How can a small protein grip a surface where greasy side chains lie among charged groups and exposed backbone? Covering hydrophobic groups is favorable, but polar groups stripped of water need new partners. Here an 84-residue minibinder faces that problem on the strands and loops of a DUF6993 domain-containing protein from Subtercola.

Target sequence, possibly a single domain: MPGGTAAENLAYFDYVNSQTISTAAAQNQTAGGVAFTSALRTGGFAIADMQVTPDITTVGVKADSIQFSVAMKGQCLVGQYGFGQYHSLVAPLLGTGKCLIGDTRAIDW

Starting binder: SNEELDKYAERIKDIIAKEYGVTPEEFLKSFKELMKKGEAKIKEIGGMEWLVFSHEGDPLMVSVNLLEQPDKSQITIIPYNPNN

Here is the predicted structure of the unmutated complex.
């Protein structure tokens, strides 16, 4: 269960997201934003602290990659999945209070 | 190149302006100053290339695919850790 700083939770964040990728692959699917954010919520991260980018770009094509984030105590856990590869980072919370800016979507699930 | 950096700045100016409560012109002016100092640049992070820069003290990055694959890229700007 997550607690403490973003940095202290990075390994758990990565574990949950890697399991999400593997579960989708077992069903011949590519995990999307709903899958990652739902798995993170089940893993104990709060939806209210999450942001995610859409799976489909504004011109209607599948995005090359998606990003998703959890804000924790002034830091961000940021995950990226695209081109069959997963990467993550810990970074400072932006002065605006967000982890992602630009093309994000509401999390209403 | 500086021409490419300017193109990235043009693509994100309205997003930065809205988020930080500045005008797009104020952002473009500040971004030009970063370019002069060599503080707006392309870096490889996580196996991908990013334009990295700072704005109002926030370390930010945006994928180079914004120009290279514009139909397949969201315009998403994310923080990074400049000390890594």
């Amino acid at each position: 269960m997550p607690g403490g700083t973003a940095a202290e939770n990075l390994a758990y964040f990565d574990y949950v997201n890697s399991q999400t990728i593997s579960t989708a692959a077992a069903q011949n699917q590519t995990a999307g934003g709903v899958a990652f954010t739902s798995a993170l919520r089940t893993g104990g991260f709060a939806i209210a602290d999450m942001q995610v980018t859409p799976d489909i770009t504004t011109v209607g094509v599948k995005a090359d990659s998606i990003q998703f984030s959890v804000a924790m105590k002034g830091q961000c856990l940021v995950g990226q999945y695209g081109f069959g590869q997963y990467h993550s980072l810990v970074a400072p919370l932006l002065g605006t209070g967000k982890c992602l800016i630009g093309d994000t979507r509401a999390i209403d699930w | 190149s500086n021409e490419e950096l300017d193109k990235y700045a043009e693509r994100i100016k309205d997003i930065i302006a809205k988020e930080y409560g500045v005008t797009p012109e104020e952002f473009l002016k500040s971004f030009k100053e970063l370019m002069k100092k060599g503080e707006a640049k392309i870096k490889e992070i996580g196996g991908m290339e990013w334009l990295v820069f700072s704005h109002e003290g926030d370390p930010l990055m945006v994928s180079v695919n914004l120009l290279e694959q514009p139909d397949k890229s969201q315009i998403t700007i994310i923080p990074y850790n400049p000390n890594n």

All structures and effects on binding are a prediction model's estimates, not measurements. Each trial mutates the parent, the best design so far. Residues belong to the binder unless assigned to the target.

## Trial 1: Position 20

Tyr20, in the first helix, rests against target Thr96. With asparagine in place of Tyr20, which way does predicted binding move?

Result: Downward. Asn20 only grazes target Thr96, and neighboring Glu19 loses its hydrogen bond to that residue. A small amide probably cannot replace the ring's packing surface. The parent stays.

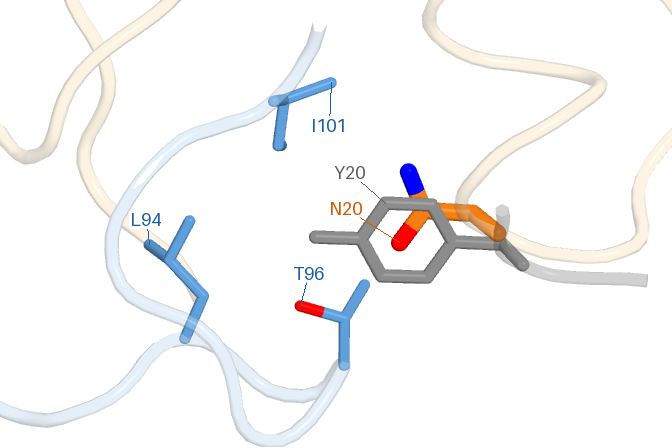
Asparagine (orange) in place of Tyr20 (gray), with target Leu94, Thr96 and Ile101 (blue). Each close-up shows one of several predicted models, with close polar atoms joined by dashes; a bond that most other predictions lack is treated as absent in the text.

## Trial 2: Position 61

Met61, in the third strand, brushes target Leu89. Gain, loss or no change from valine in place of Met61?

Result: A predicted loss. Val61 has no lasting target contact, and Pro59 comes away from target Pro92. The shorter, branched side chain may alter how the strand sits. Met61 is kept.

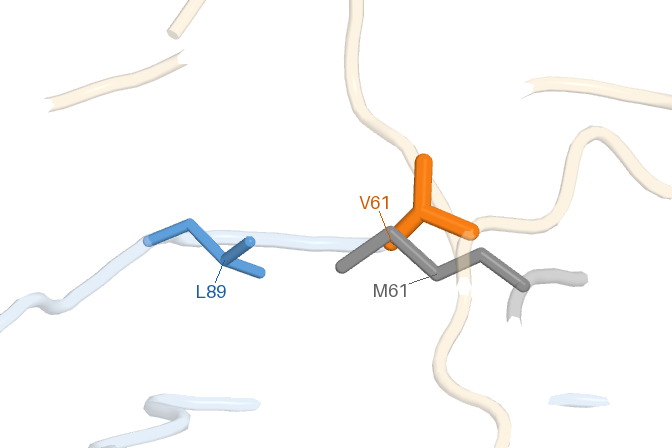
Valine in place of Met61, with target Leu89.

## Trial 3: Position 20

Tyr20 still lies against target Thr96. Does modelled binding survive leucine in place of Tyr20 intact?

Result: No, it is predicted to weaken greatly. Leu20 hardly reaches target Thr96 and Ile101, and Glu19 loses packing against target Thr96 and Lys98. Hydrophobicity alone seems insufficient, suggesting that tyrosine's shape or reach matters. The parent stays.

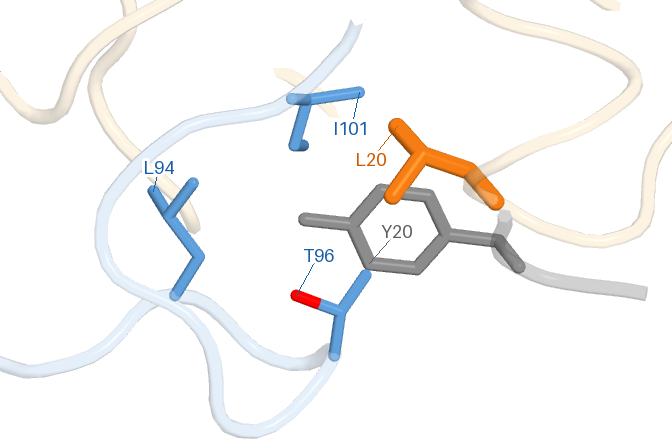
Leucine in place of Tyr20, with target Leu94, Thr96 and Ile101.

## Trial 4: Positions 78 and 79

In the binder's tail, Ile78 contacts target Leu100, and Pro79 meets target Ala91 and Leu94. Could tyrosine in place of Ile78, with phenylalanine in place of Pro79, boost predicted affinity?

Result: No, predicted binding falls sharply. Tyr78 hydrogen-bonds to target Gln80 and both rings find packing, but the binder shifts and Glu19 parts from target Thr96. The added bulk may fit only at the expense of contacts elsewhere. Neither mutation is kept.

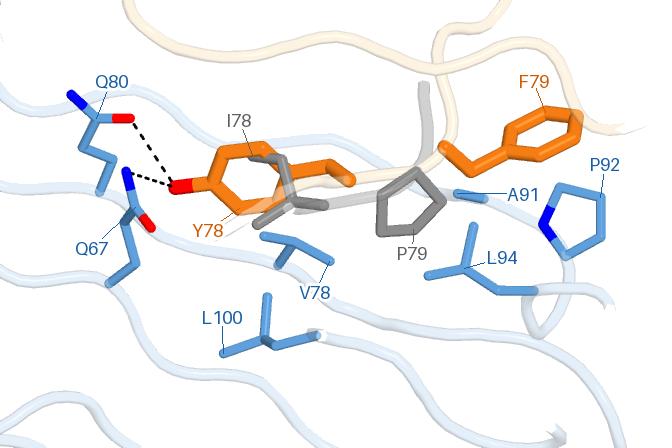
Tyrosine in place of Ile78 and phenylalanine in place of Pro79, with target residues including Gln80, Ala91, Leu94 and Leu100.

## Trial 5: Position 66

Leu66, in the third helix, has no consistent target contact. How is glutamine in place of Leu66 expected to compare with the parent?

Result: Predicted binding improves. Gln66 lightly touches target Ser65 and Gln67, while Ile15 and Tyr20 settle against target Ile101. An amide plausibly suits this polar patch better than a hydrocarbon does. This variant becomes the parent.

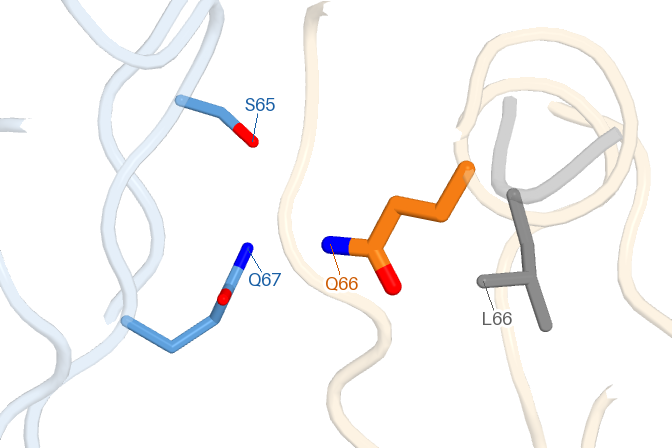
Glutamine in place of Leu66, with target Ser65 and Gln67.

## Trial 6: Positions 69 and 71

In a binder loop, Gln69 skims target Asp64, and Asp71 skims target Thr57, Val59 and Val61. With lysine in place of Gln69 and threonine in place of Asp71, which way does predicted binding move?

Result: Upward. Lys69 forms a salt bridge with target Asp64, while Thr71 just brushes target Val59. The charge pair is a plausible cause, although the mutations are not separated here. Both carry forward.

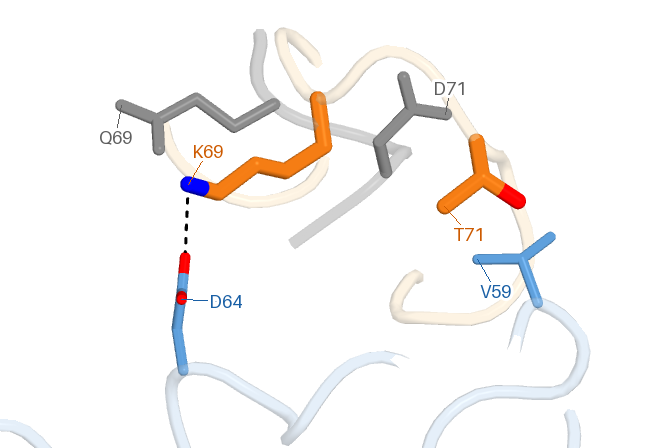
Lysine in place of Gln69 and threonine in place of Asp71, with target Val59 and Asp64.

## Trial 7: Positions 20 and 66

Tyr20 now leans on target Thr96 and Ile101, and Gln66 grazes target Ser65 and Gln67. Gain, loss or no change from glutamate in place of Tyr20 plus leucine in place of Gln66?

Result: A large predicted loss. Both new residues make only glancing contact, and Glu19 again loses target Thr96. Given the earlier single mutations, removing the ring and removing the amide probably both contribute. The parent stays.

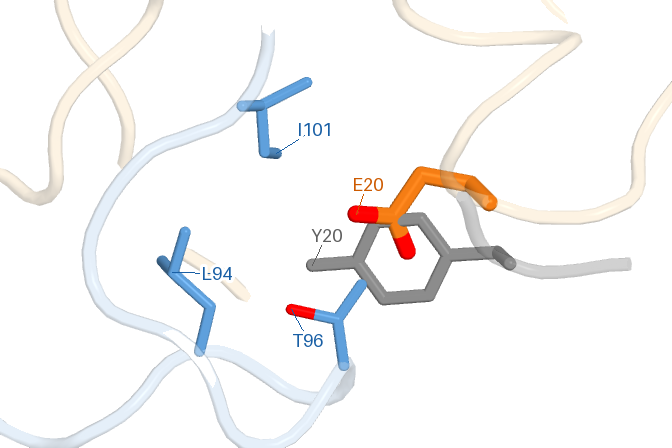
Glutamate in place of Tyr20, with target Leu94, Thr96 and Ile101.

## Trial 8: Position 50

Trp50, in the second strand, scarcely meets target Gln80. Does modelled binding survive tyrosine in place of Trp50?

Result: Yes, and it is predicted to improve. Tyr50 hydrogen-bonds to target Gln80, and Ser73 gains a hydrogen bond to target Thr57. The tyrosine hydroxyl seems better placed than the indole to meet the target's amide. Tyr50 joins the parent.

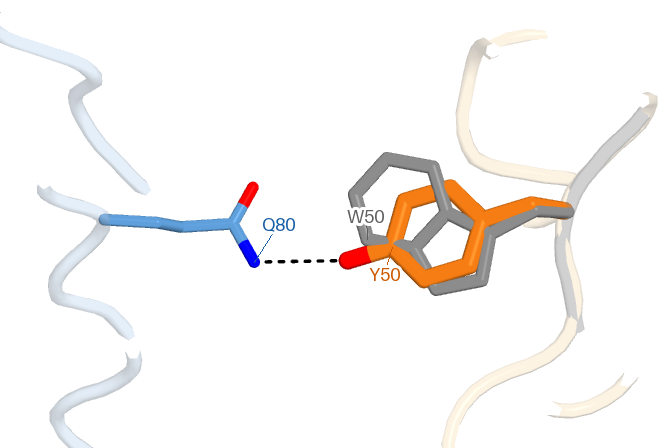
Tyrosine in place of Trp50, with target Gln80.

## Trial 9: Position 15

Ile15, in the first helix, lightly touches target Ile101 and Gly102. Could tyrosine in place of Ile15 raise predicted affinity?

Result: No, predicted binding stays about level. Tyr15 lies against target Gly102 and hydrogen-bonds to target Asp103, but Ser73 and Gln74 lose hydrogen bonds to the target. These changes may cancel. Ile15 is kept.

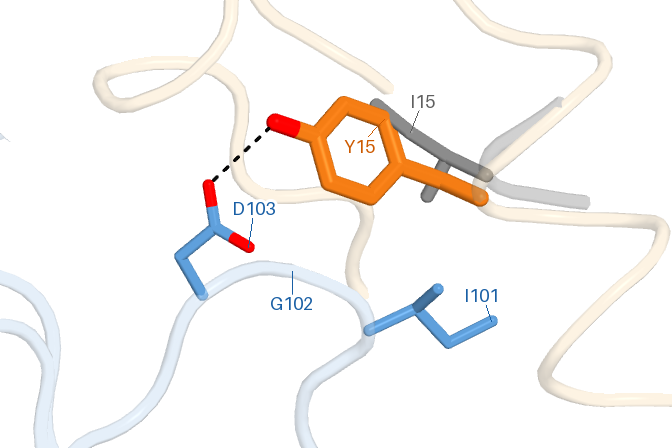
Tyrosine in place of Ile15, with target Ile101, Gly102 and Asp103.

## Trial 10: Position 66

In the current parent, Gln66 hydrogen-bonds to target Gln67. What outcome is expected from histidine in place of Gln66?

Result: Predicted binding is impaired. His66 merely skims target Ser65 and Gln67, and Gln74 loses its bond to the backbone of target Asp64. The rigid ring probably cannot reproduce glutamine's hydrogen-bond geometry. The parent stays.

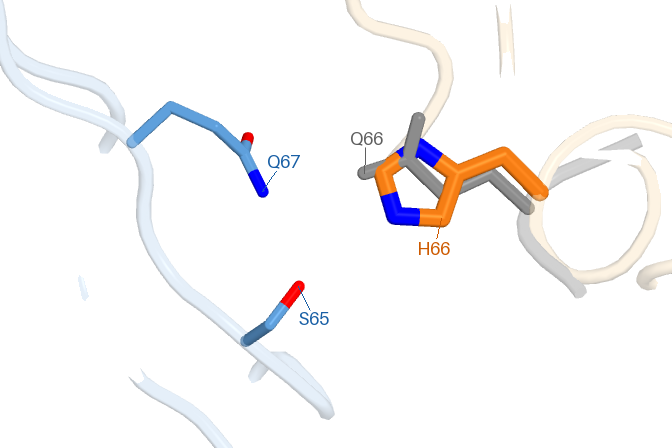
Histidine in place of Gln66, with target Ser65 and Gln67.

## Trial 11: Positions 58 and 77

Asp58, in the third strand, contacts target Leu94 and hydrogen-bonds to the backbone of target Gly95. In the tail, Ile77 pairs backbone to backbone with target Ile101. With asparagine in place of Asp58 and leucine in place of Ile77, which way does predicted binding move?

Result: Steeply downward. Both hydrogen bonds persist, but Asn58 lacks the packing against target Leu94, and Ser73 leaves target Thr57. These modest changes do not readily explain so large an effect. Neither mutation is kept.

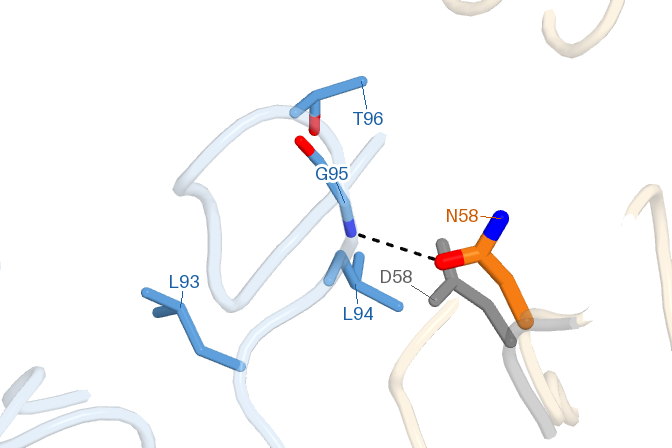
Asparagine in place of Asp58, with target Leu93, Leu94, Gly95 and Thr96.

## Trial 12: Position 69

Lys69 lies against target Asp64 in a salt bridge. Gain, loss or no change from glutamate in place of Lys69?

Result: A large predicted loss. Glu69 finds no stable partner, the binder shifts, and Tyr20 separates from target Ile101. Attraction has presumably become repulsion, supporting a role for positive charge here. Lys69 stays.

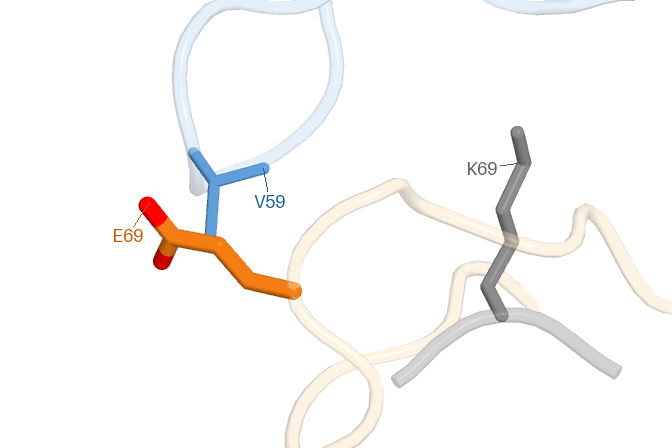
Glutamate in place of Lys69, with the parent overlaid on the new pose and target Val59 drawn.

## Trial 13: Position 77

Ile77 holds target Ile101 through a hydrogen bond between backbones. Does modelled binding survive alanine in place of Ile77?

Result: Yes, it is predicted to remain about the same. Ala77 keeps that bond and nestles against target Ile101, as do Ile15 and Ile16, although Ser73 and Gln74 lose hydrogen bonds. The backbone pairing apparently needs no large side chain. The parent is unchanged.

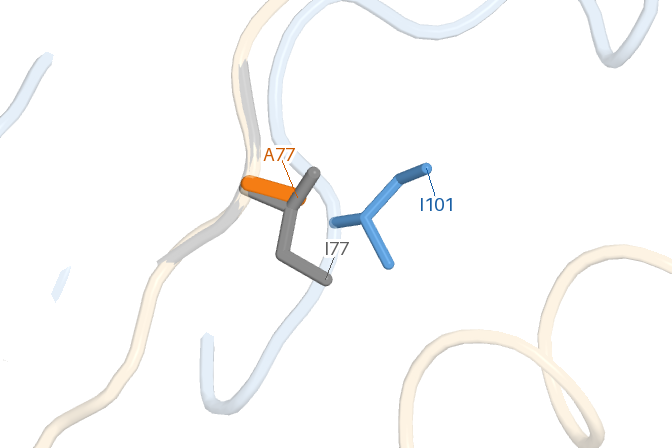
Alanine in place of Ile77, with target Ile101.

## Trial 14: Positions 19 and 56

Glu19 hydrogen-bonds to target Thr96, forms a salt bridge with target Lys98 and contacts target Ile101. Glu56, in a loop, has no regular target partner. Could aspartate in place of Glu19, with lysine in place of Glu56, boost predicted affinity?

Result: No, predicted binding stays roughly level. Asp19 keeps target Ile101 but hydrogen-bonds instead to the backbone of target Gly102, while Lys56 remains unengaged. The new bond may offset the lost ones. Neither mutation carries forward.

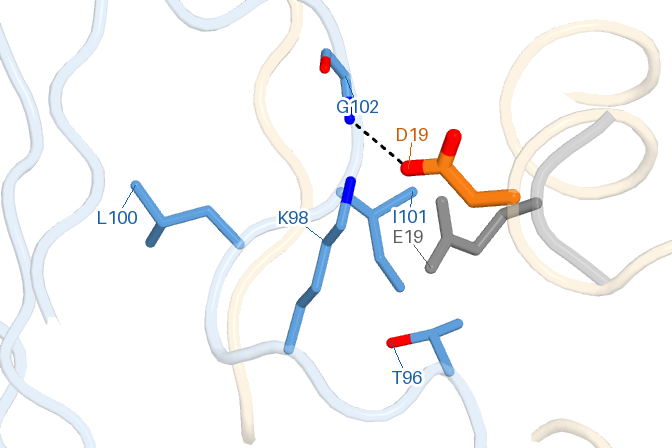
Aspartate in place of Glu19, with target Thr96, Lys98, Leu100, Ile101 and Gly102.

## Trial 15: Positions 73 and 78

Loop residue Ser73 hydrogen-bonds to target Thr57 and touches target Val59, while Ile78 now rests on target Val78. What is expected from alanine in place of Ser73 plus arginine in place of Ile78?

Result: Predicted binding is greatly impaired. Ala73 loses the hydrogen bond, and Arg78 trades its packing for a hydrogen bond to target Gln80. The missing hydroxyl, a charge near hydrophobic residues, or both could be responsible. The parent stays.

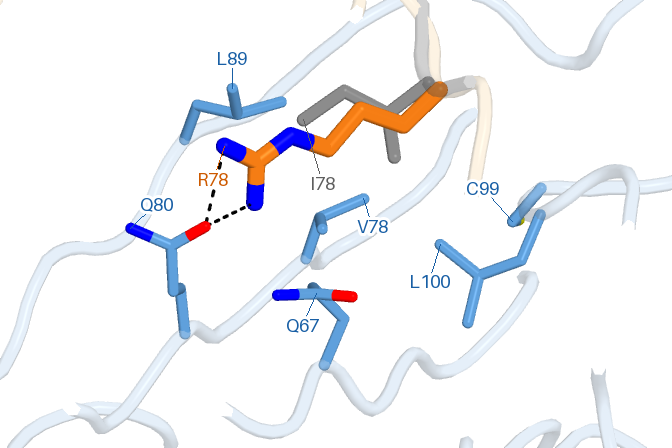
Arginine in place of Ile78, with target residues including Val78, Gln80, Leu89 and Leu100.

## Trial 16: Position 4

Glu4, early in the first helix, makes no sustained target contact. With arginine in place of Glu4, which way does predicted binding move?

Result: Upward. Arg4 also stays clear of the target, although Ile15 gains packing against target Ile101 and Met48 against target His87. No direct contact explains the gain, which may be indirect. Arg4 is kept.

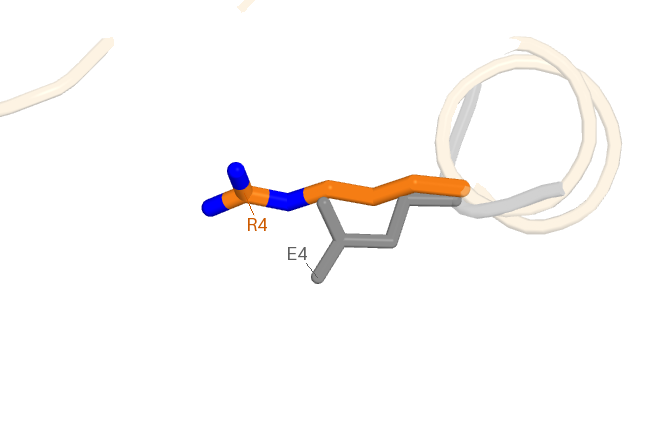
Arginine in place of Glu4, with no target residue near enough to draw.

## What the predictions favor

The best design overall carries Arg4, Tyr50, Gln66, Lys69 and Thr71, and is predicted to bind far better than the starting binder.

Final sequence: SNERLDKYAERIKDIIAKEYGVTPEEFLKSFKELMKKGEAKIKEIGGMEYLVFSHEGDPLMVSVNQLEKPTKSQITIIPYNPNN

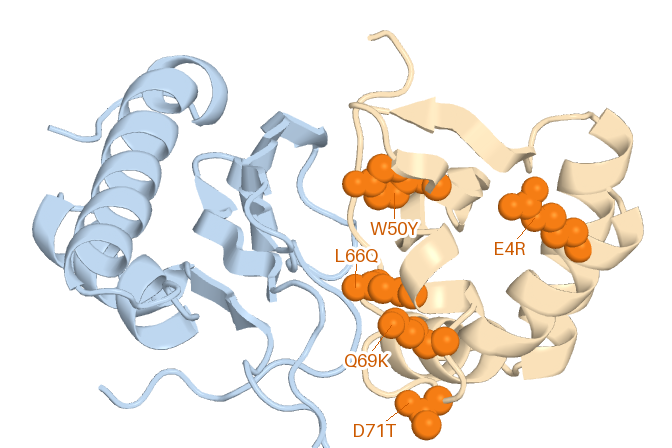
The final complex, with the target pale blue, the binder pale orange and the mutated side chains as orange spheres.

The modelled interface leans on the target's loop from Leu94 to Ile101. Ile15, Glu19 and Tyr20 meet it from the first helix, Asp58 and Leu60 from the third strand, and Pro79 and the backbone of residue 77 from the tail. The predictions favor tyrosine's ring at position 20 and methionine over valine at 61, while tolerating tyrosine at 15, alanine at 77 and, alongside Lys56, aspartate at 19.

On the polar surface, they favor matched partners: a hydroxyl-bearing ring at 50 for target Gln80, a flexible amide at 66 for target Gln67, and a positive charge at 69 for target Asp64.

They argue against removing the ring at 20 or placing a negative charge at 69. Less certainly, because these mutations come in pairs, they favor keeping Asp58 and Ser73 and avoiding bulkier residues at 78 and 79. A new hydrogen bond appears most useful when the rest of the interface stays in place.